User: The target is [Ribosomal protein bS18]-alanine N-acetyltransferase from Lachnospira, possibly a single domain of it.
Target sequence: MNNIDIDILKEEDLDEVSRIEEETFSTPWSRDSFKDTIDNDNTLYLVAYKDGEVAGYAGLWQSLDEGEITNVAIDSRFRRLGIAYKLMNILEEKGHERGINAFFLEVRESNDKAIKLYEKLGFKHLGKRKNFYEKPREDALIMSKIINNDNN
Starting nanobody, numbered sequentially from its first residue: DVQLVESGGGSVQAGGSLRLSCAASGKDLIVYDVGWFRQAPGKEREGVAAGRFFTGKTYYADSVKGRFTVSLDNAENTVYLQMNSLKPEDTALYYCAARDFGARLSIDPEEYDYWGQGTQVTVSS

The two are predicted to dock like this:
Amino acid sequence: MNNIDIDILKEEDLDEVSRIEEETFSTPWSRDSFKDTIDNDNTLYLVAYKDGEVAGYAGLWQSLDEGEITNVAIDSRFRRLGIAYKLMNILEEKGHERGINAFFLEVRESNDKAIKLYEKLGFKHLGKRKNFYEKPREDALIMSKIINNDNN
Amino acid sequence: DVQLVESGGGSVQAGGSLRLSCAASGKDLIVYDVGWFRQAPGKEREGVAAGRFFTGKTYYADSVKGRFTVSLDNAENTVYLQMNSLKPEDTALYYCAARDFGARLSIDPEEYDYWGQGTQVTVSS
């Protein structure tokens, strides 16, 4: 299970990324929404491949030195192979290379698996935004990670 | 939504100091941009200061730079505006307001969604 390649989202990936998005989320991004990130200097989107197949993706929007992580999804066929963890590590590394020093994300408060993954990656609970999600209505947990080594 | 409550206003002589508080219930202020705004009689509401506290970023109107400081006490879920070297021109009704994080920190009142009711500051010469 060690042939996982990760690279920048490309146009040839859009059909498979869109399929995974539609199978994963109740309010999925469109294919065109993913296409628009390819030419957008304020975004960073990565795709994971397992044996040449699209297995998952993760991305962020950058504003100055801050990054909002917006999508993390793994194809159901490729779960439990550590791909989300690897995607997130590389996303953070590449984001930091572009000048991001603070990452944040929103996650459904009920999504225990995602929260545990983010905690393992060093994200911390920052606070909550009430009724942030719809379908179903749910609070968001806001999590953040600051990369600058100010821990003296 | 009126879950923000300002306090700490009052009367002070020019050169004096006041600390305003903006307390929230039902909202964790650390996950919002929080701003201070003011409106003097007969004038438009104007931005004074704003903070994005999890990164430590702040932004100030030129008229208050070096005199005012915005901060968060996360344990008390309260944002403060420390106002030093007060001038009669600082006399106004002061408001706190909050919004979801924007692309950049802003003191434009039109960009803020949740508002308090205000606390009066009066600076006499």
All structures and binding outcomes discussed here are computed estimates; none has been measured. The first replacement is Phe54 to Ile, in CDR2. In the starting model, Phe54 lies against the target's Phe104, Leu126 and Ser144. Does a smaller, non-aromatic side chain do the same job?

Reply: No, this replacement is predicted to be very harmful, so the starting design remains the incumbent. The model no longer settles on a trustworthy placement of the nanobody, which leaves no contacts to read for Ile54. Ile keeps the greasy character but loses the aromatic ring, and that flat surface is probably what this mostly nonpolar patch needs.

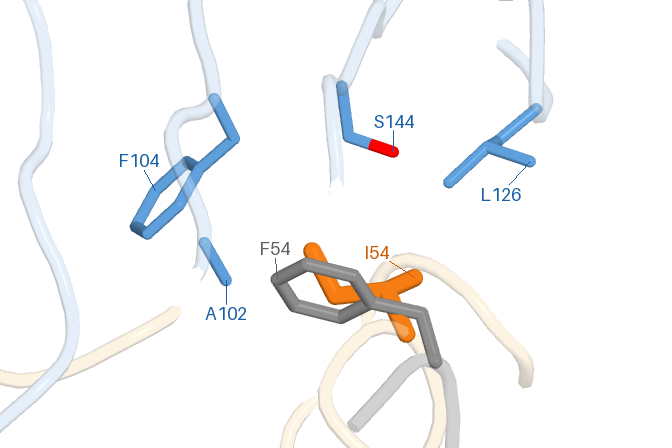
Phe54 to Ile, with the old side chain in gray, the new one in orange and the target's Ala102, Phe104, Leu126 and Ser144 in blue. Dashes in these pictures mark polar contacts in a single prediction; the text goes by what most predictions agree on, which may be fewer bonds.

User: Next is Thr55 to Val, beside it in CDR2. Thr55 touches the target's Glu66 and hydrogen-bonds to it. Val is about the same size but cannot form that bond. How does it fare?

Reply: This design is predicted to bind much more weakly than the incumbent, which stays unchanged. With Val55 the binding pose becomes uncertain, so there is no dependable new contact to describe. One possible reason is the lost hydrogen bond: Glu66 is charged, and a nonpolar side chain offers it nothing in exchange. That inference applies to this starting background only.

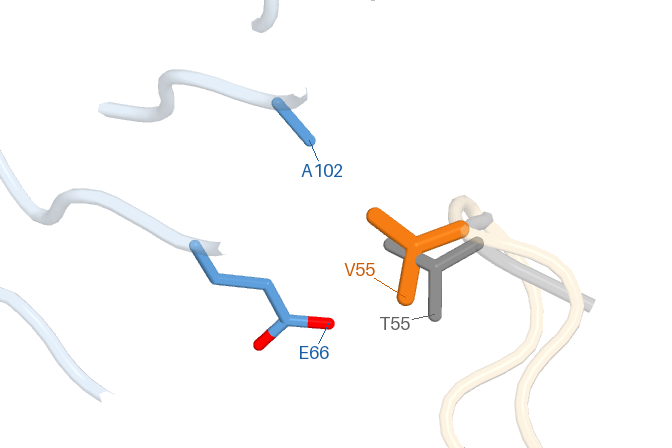
Thr55 to Val, shown with the target's Glu66 and Ala102.

User: Now Asp108 to Pro, in CDR3. Asp108 has no steady contact with the target. What can a replacement do from there?

Reply: The predicted effect is positive, and clearly so. The design with Pro108 becomes the incumbent, and later replacements are made on top of it. Pro108 has no steady target contact either, so direct contacts do not explain the gain. Proline is a rigid residue and could help CDR3 hold a suitable shape, but that is only an inference.

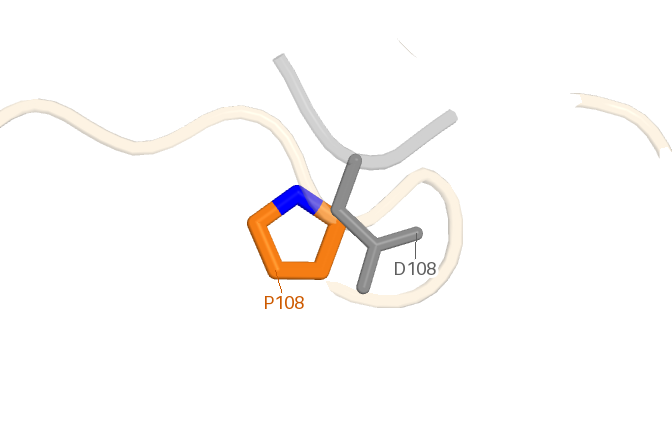
Asp108 to Pro in CDR3, where no target residue is close enough to be drawn.

User: With Pro108 in place, consider Phe101 to Leu, also in CDR3. Phe101 rests against the target's Phe104. Is Leu a fair substitute?

Reply: It is predicted to weaken binding severely, and the Pro108 design stays the incumbent. No reliable pose emerges for Leu101, so its contacts are unknown. Leu is still nonpolar, which suggests that greasiness alone is not enough here. The likely loss is the aromatic ring that faces the ring of Phe104.

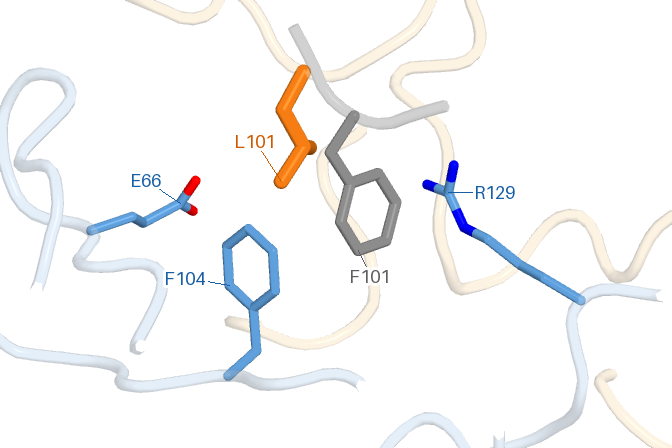
Phe101 to Leu, shown with the target's Glu66, Phe104 and Arg129.

User: Moving to CDR1, the replacement is Ile30 to His. What does Ile30 touch, and can His take over?

Reply: Ile30 sits against the target's Leu126, one nonpolar side chain on another. Exchanging it for His is predicted to be very harmful, and the incumbent is kept. The modelled complex loses its confident arrangement, so no contact can be assigned to His30. The probable reason is polarity, since His is a poorer partner for Leu126 than a purely nonpolar side chain.

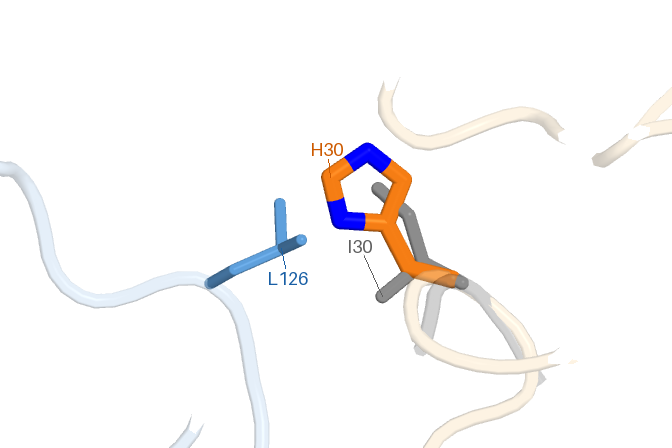
Ile30 to His, laid onto the earlier design's pose, with the target's Leu126.

User: Next, Asp100 to Pro in CDR3. In the incumbent, Asp100 lies against the target's Arg129 and forms a salt bridge with it. Proline helped at position 108; does it help at 100?

Reply: Here the predicted effect is strongly negative, and the incumbent does not change. The prediction gives no dependable placement with Pro100. Pro carries no charge, so the salt bridge to Arg129 cannot form, and that is the simplest explanation. The two proline results also show that a residue's value depends on its position: Asp108 had no target contact to lose, while Asp100 does.

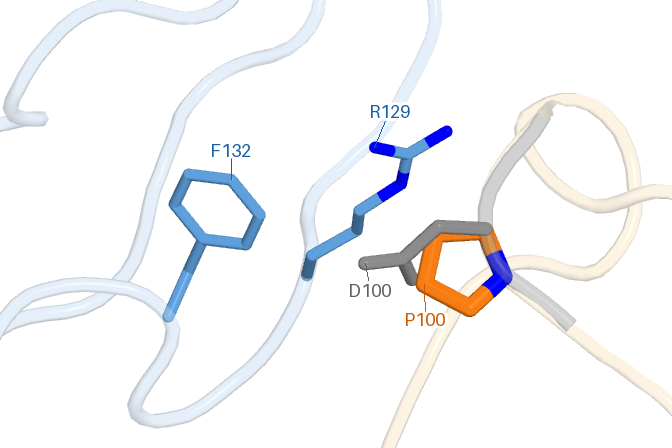
Asp100 to Pro, laid onto the earlier design's pose, with the target's Arg129 and Phe132.

User: Back in CDR1, Tyr32 to Ile. Tyr32 also lies against the target's Arg129. Can a branched nonpolar side chain replace it?

Reply: This design is predicted to bind far more weakly, so Tyr32 stays in the incumbent. Ile32 has no contacts worth quoting, because the pose itself is in doubt. Tyr offers an aromatic ring and a polar hydroxyl group, and Ile has neither. Losing the ring beside a positively charged Arg is a plausible cause.

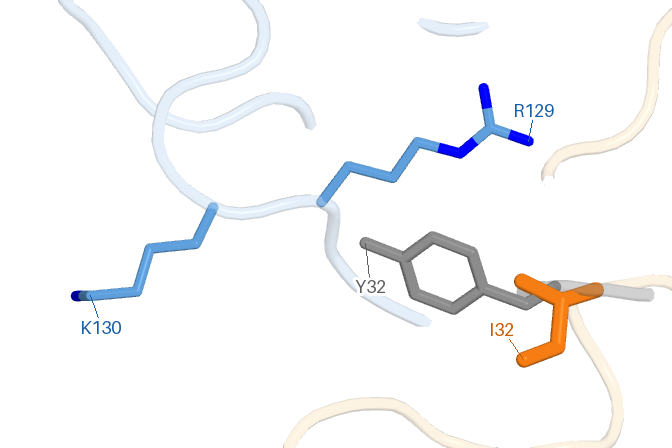
Tyr32 to Ile, shown with the target's Arg129 and Lys130.

User: What about Tyr32 to Leu, at the same position and facing the same Arg129? Leu is also nonpolar but has a different shape.

Reply: The change of shape brings no rescue: the replacement is predicted to be very harmful, and the incumbent stands. Again the model cannot place the complex with confidence, so Leu32 has no readable contacts. Like Ile, Leu lacks the ring and the hydroxyl group, which fits the idea that Arg129 favors an aromatic neighbor here.

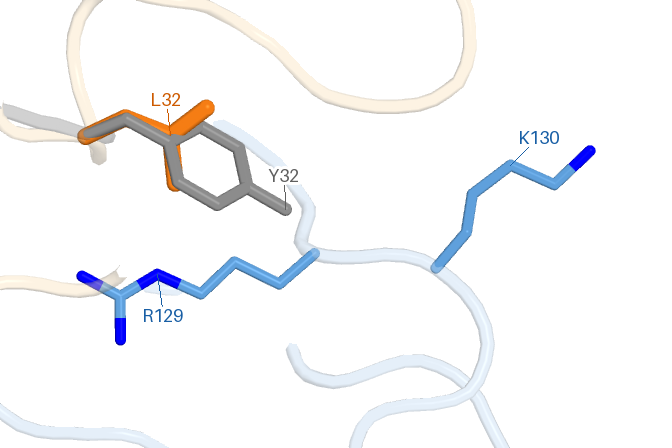
Tyr32 to Leu, laid onto the earlier design's pose, with the target's Arg129 and Lys130.

User: Arg104 to Thr is next, in CDR3. Arg104 makes only a marginal contact with the target's Ser63. Is it dispensable?

Reply: The predictions say otherwise. Thr104 is predicted to weaken binding greatly, and the incumbent keeps Arg104. The interface is no longer modelled reliably, so nothing firm can be said about what Thr104 touches. The slight contact with Ser63 does not account for so large a loss. Thr is shorter and uncharged, but which of those differences matters is unclear.

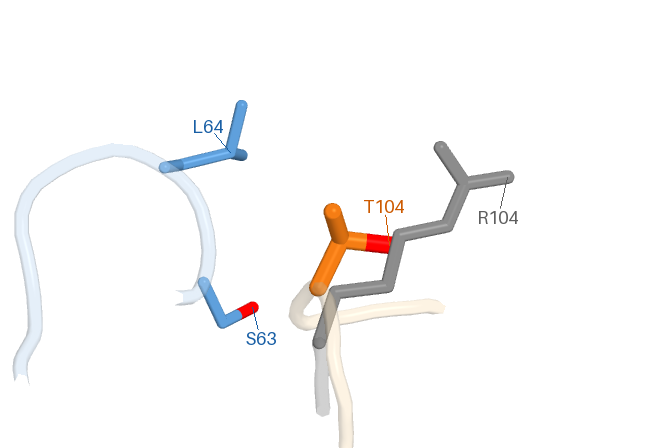
Arg104 to Thr, shown with the target's Ser63 and Leu64.

User: Position 32 again, this time Tyr32 to Arg. Tyr32 still lies against the target's Arg129. Does a long, charged side chain work where Ile and Leu did not?

Reply: It does not. The predicted effect is strongly negative, and the incumbent retains Tyr32. Arg32 leaves the binding pose unresolved, as the two nonpolar replacements did. It also lacks the aromatic ring, and it adds a positive charge next to Arg129, where like charges should repel. The missing ring is the one explanation that suits all three replacements.

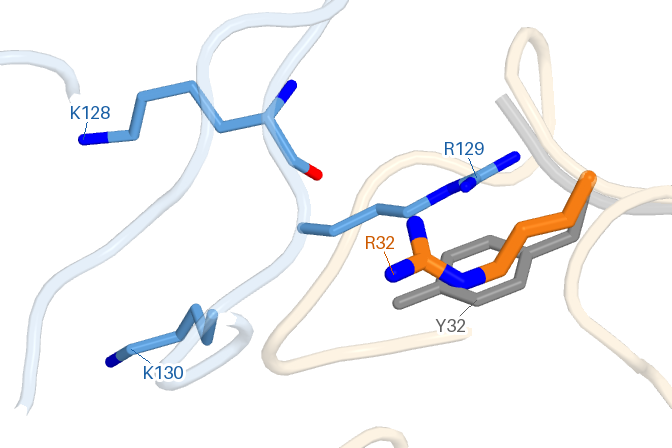
Tyr32 to Arg, laid onto the earlier design's pose, with the target's Lys128, Arg129 and Lys130.

User: Thr55 to Val returns, now on the Pro108 background. In this incumbent, Thr55 has only light contact with the target's Glu66 and Ala102, and no hydrogen bond to Glu66 is modelled. Does the background matter?

Reply: It appears to. This time the replacement is predicted to be helpful, a plain improvement, and the incumbent now carries both Pro108 and Val55. Val55 sits more firmly against Glu66 than Thr55 did. With no hydrogen bond left to lose, the cost of a nonpolar side chain may be smaller. Still, the same replacement gives opposite results in two backgrounds, so its benefit should be held with caution.

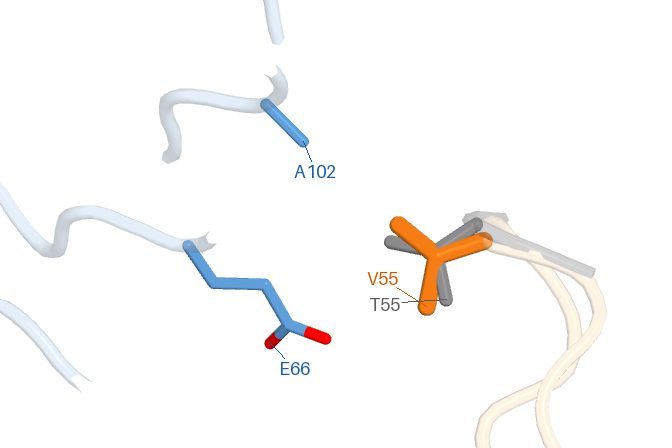
Thr55 to Val on the Pro108 background, with the target's Glu66 and Ala102.

User: Phe101 to Leu also comes up again, now with Val55 and Pro108 both present. Phe101 still rests against the target's Phe104. Is Leu tolerated in this background?

Reply: No. The design is predicted to bind much more weakly, and the incumbent is unchanged. Leu101 once more leaves the model without a confident pose. Unlike the result at position 55, this one holds in both backgrounds tried, which supports the inference that an aromatic side chain is needed opposite Phe104.

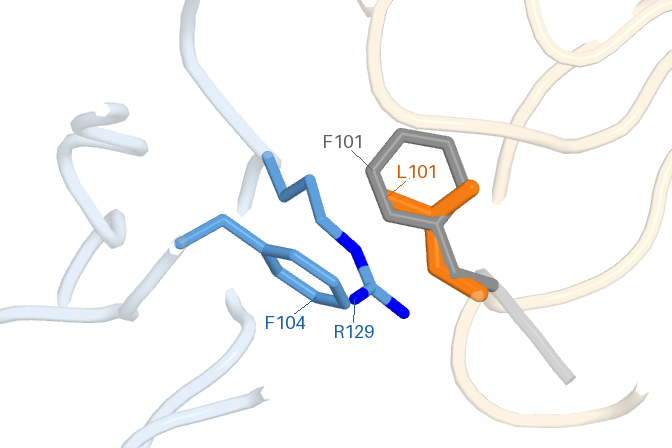
Phe101 to Leu on the background with Val55 and Pro108, shown with the target's Phe104 and Arg129.

User: Asp100 to Leu is next. Asp100 keeps its salt bridge with the target's Arg129. Could a nonpolar side chain make up for the lost charge?

Reply: Apparently not: Leu100 is predicted to weaken binding by a wide margin, and Asp100 stays. No trustworthy contacts can be listed for the new side chain. Leu and Pro differ in shape and flexibility, yet both remove the negative charge, so the lost attraction to Arg129 is the reason that covers both failures.

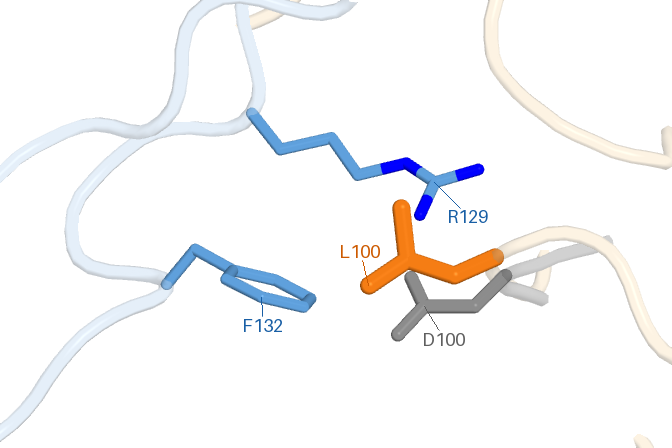
Asp100 to Leu, laid onto the earlier design's pose, with the target's Arg129 and Phe132.

User: Then Ile30 to Lys in CDR1. Ile30 lies against the target's Leu126. Lys has a long carbon chain but ends in a positive charge. Which feature dominates?

Reply: The charge, most likely. The replacement is predicted to be very harmful, and the incumbent keeps Ile30. The prediction does not settle on a pose, so Lys30 has no contacts to report. Both His and Lys put a more polar group beside Leu126, and both fail, in keeping with a site that wants a nonpolar side chain.

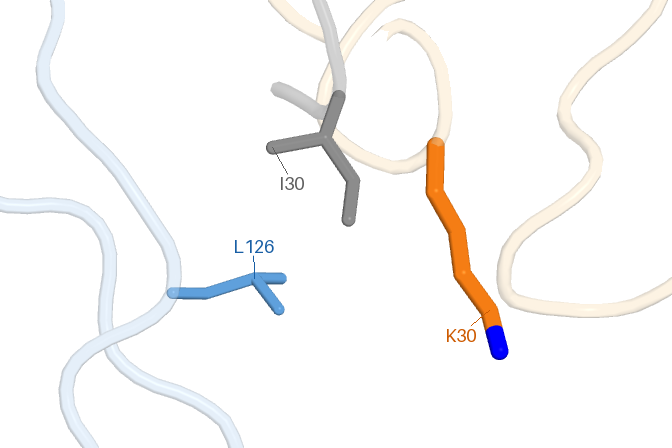
Ile30 to Lys, shown with the target's Leu126.

User: Position 55 now holds Val, which sits against the target's Glu66. The replacement is Val55 to His. Does a larger side chain that can hydrogen-bond do better there?

Reply: The predicted effect is strongly negative, and Val55 remains in the incumbent. With His55 the placement of the nanobody is no longer dependable. His is bulkier than either Thr or Val, so limited room is a reasonable guess. The ability to hydrogen-bond is evidently not sufficient at this position.

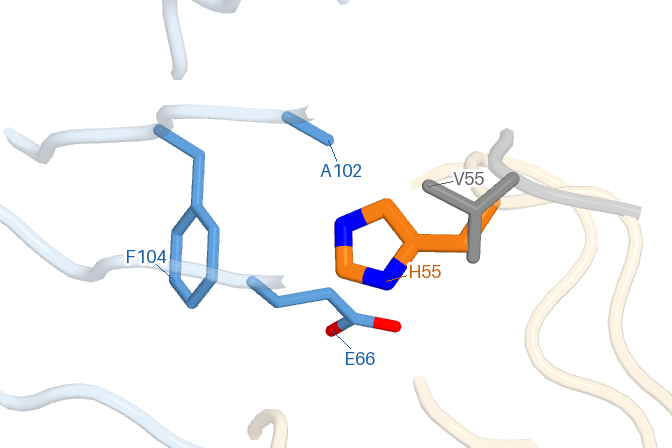
Val55 to His, laid onto the earlier design's pose, with the target's Glu66, Ala102 and Phe104.

User: Next is Gly26 to Asp, at the start of CDR1. Gly26 only grazes the target's Lys130. What does a negative charge do there?

Reply: It is predicted to strengthen binding, a plain gain over the incumbent, and Asp26 is carried forward. The modelled contact with Lys130 remains slight, and no salt bridge appears. A negative charge near a positive Lys may still be mildly attractive, but the contacts alone do not establish that.

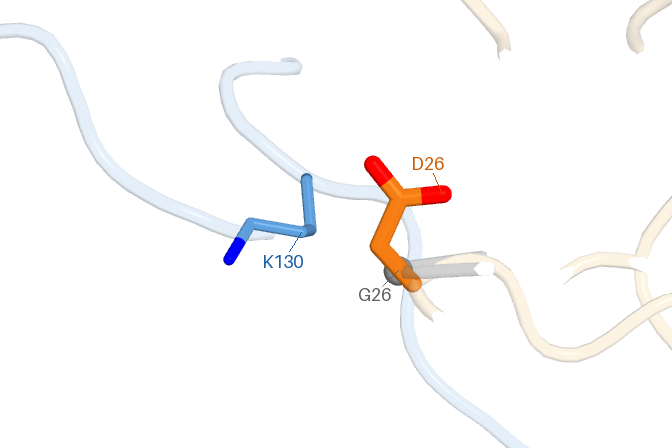
Gly26 to Asp, shown with the target's Lys130.

User: Which design is best overall, and how does it compare with the start?

Reply: The best is the incumbent with Asp26, Val55 and Pro108. It is predicted to bind far more tightly than the starting design, though its modelled interface is only moderately confident.
Final nanobody sequence: DVQLVESGGGSVQAGGSLRLSCAASDKDLIVYDVGWFRQAPGKEREGVAAGRFFVGKTYYADSVKGRFTVSLDNAENTVYLQMNSLKPEDTALYYCAARDFGARLSIPPEEYDYWGQGTQVTVSS

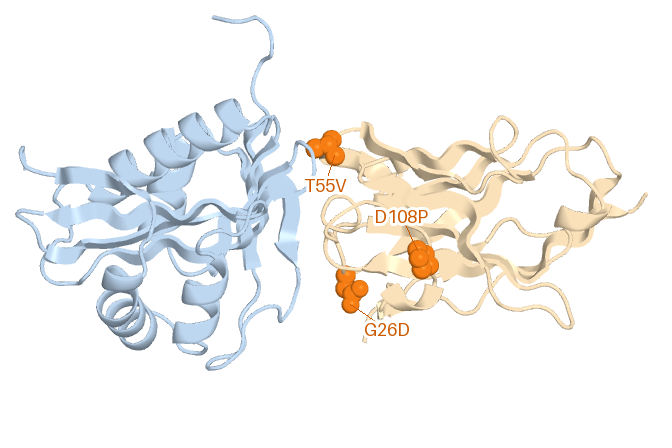
The whole final complex, with the target in pale blue, the nanobody in pale orange and the side chains that differ from the start as orange spheres.

User: What, then, does this target want from a binder?

Reply: The predictions favor three kinds of side chain, each matched to its own part of the surface.

Around the target's Phe104 and Leu126, they favor nonpolar contact, with aromatic rings at two positions. Phe54 and Phe101 should stay Phe, since Ile at 54 and Leu at 101 both fail. Ile30 should stay nonpolar, since His and Lys fail there. Val31 also lies against Leu126, Gly127 and Ile142, but no replacement tests it.

Near the target's Arg129, they favor Tyr at position 32 and a negative charge at position 100. Avoid Ile, Leu or Arg at 32, and Pro or Leu at 100. Asp28, whose side chain hydrogen-bonds to the backbone of Lys128, looks worth keeping, though it is untested.

Facing the target's acidic Asp65 and Glu66, the binder's Arg52 and Lys57 form salt bridges. They are untested too, but the modelled contacts argue for keeping positive charge there. Position 55 seems to accept a small side chain and not His, while the choice between Thr and Val depends on the background.

Two lessons concern residues with little or no contact. Pro108 and Asp26 are each predicted to help without a strong new contact, and losing Arg104 is predicted to be costly for reasons the contacts do not show. A residue that seems idle in the model is therefore not automatically free to change.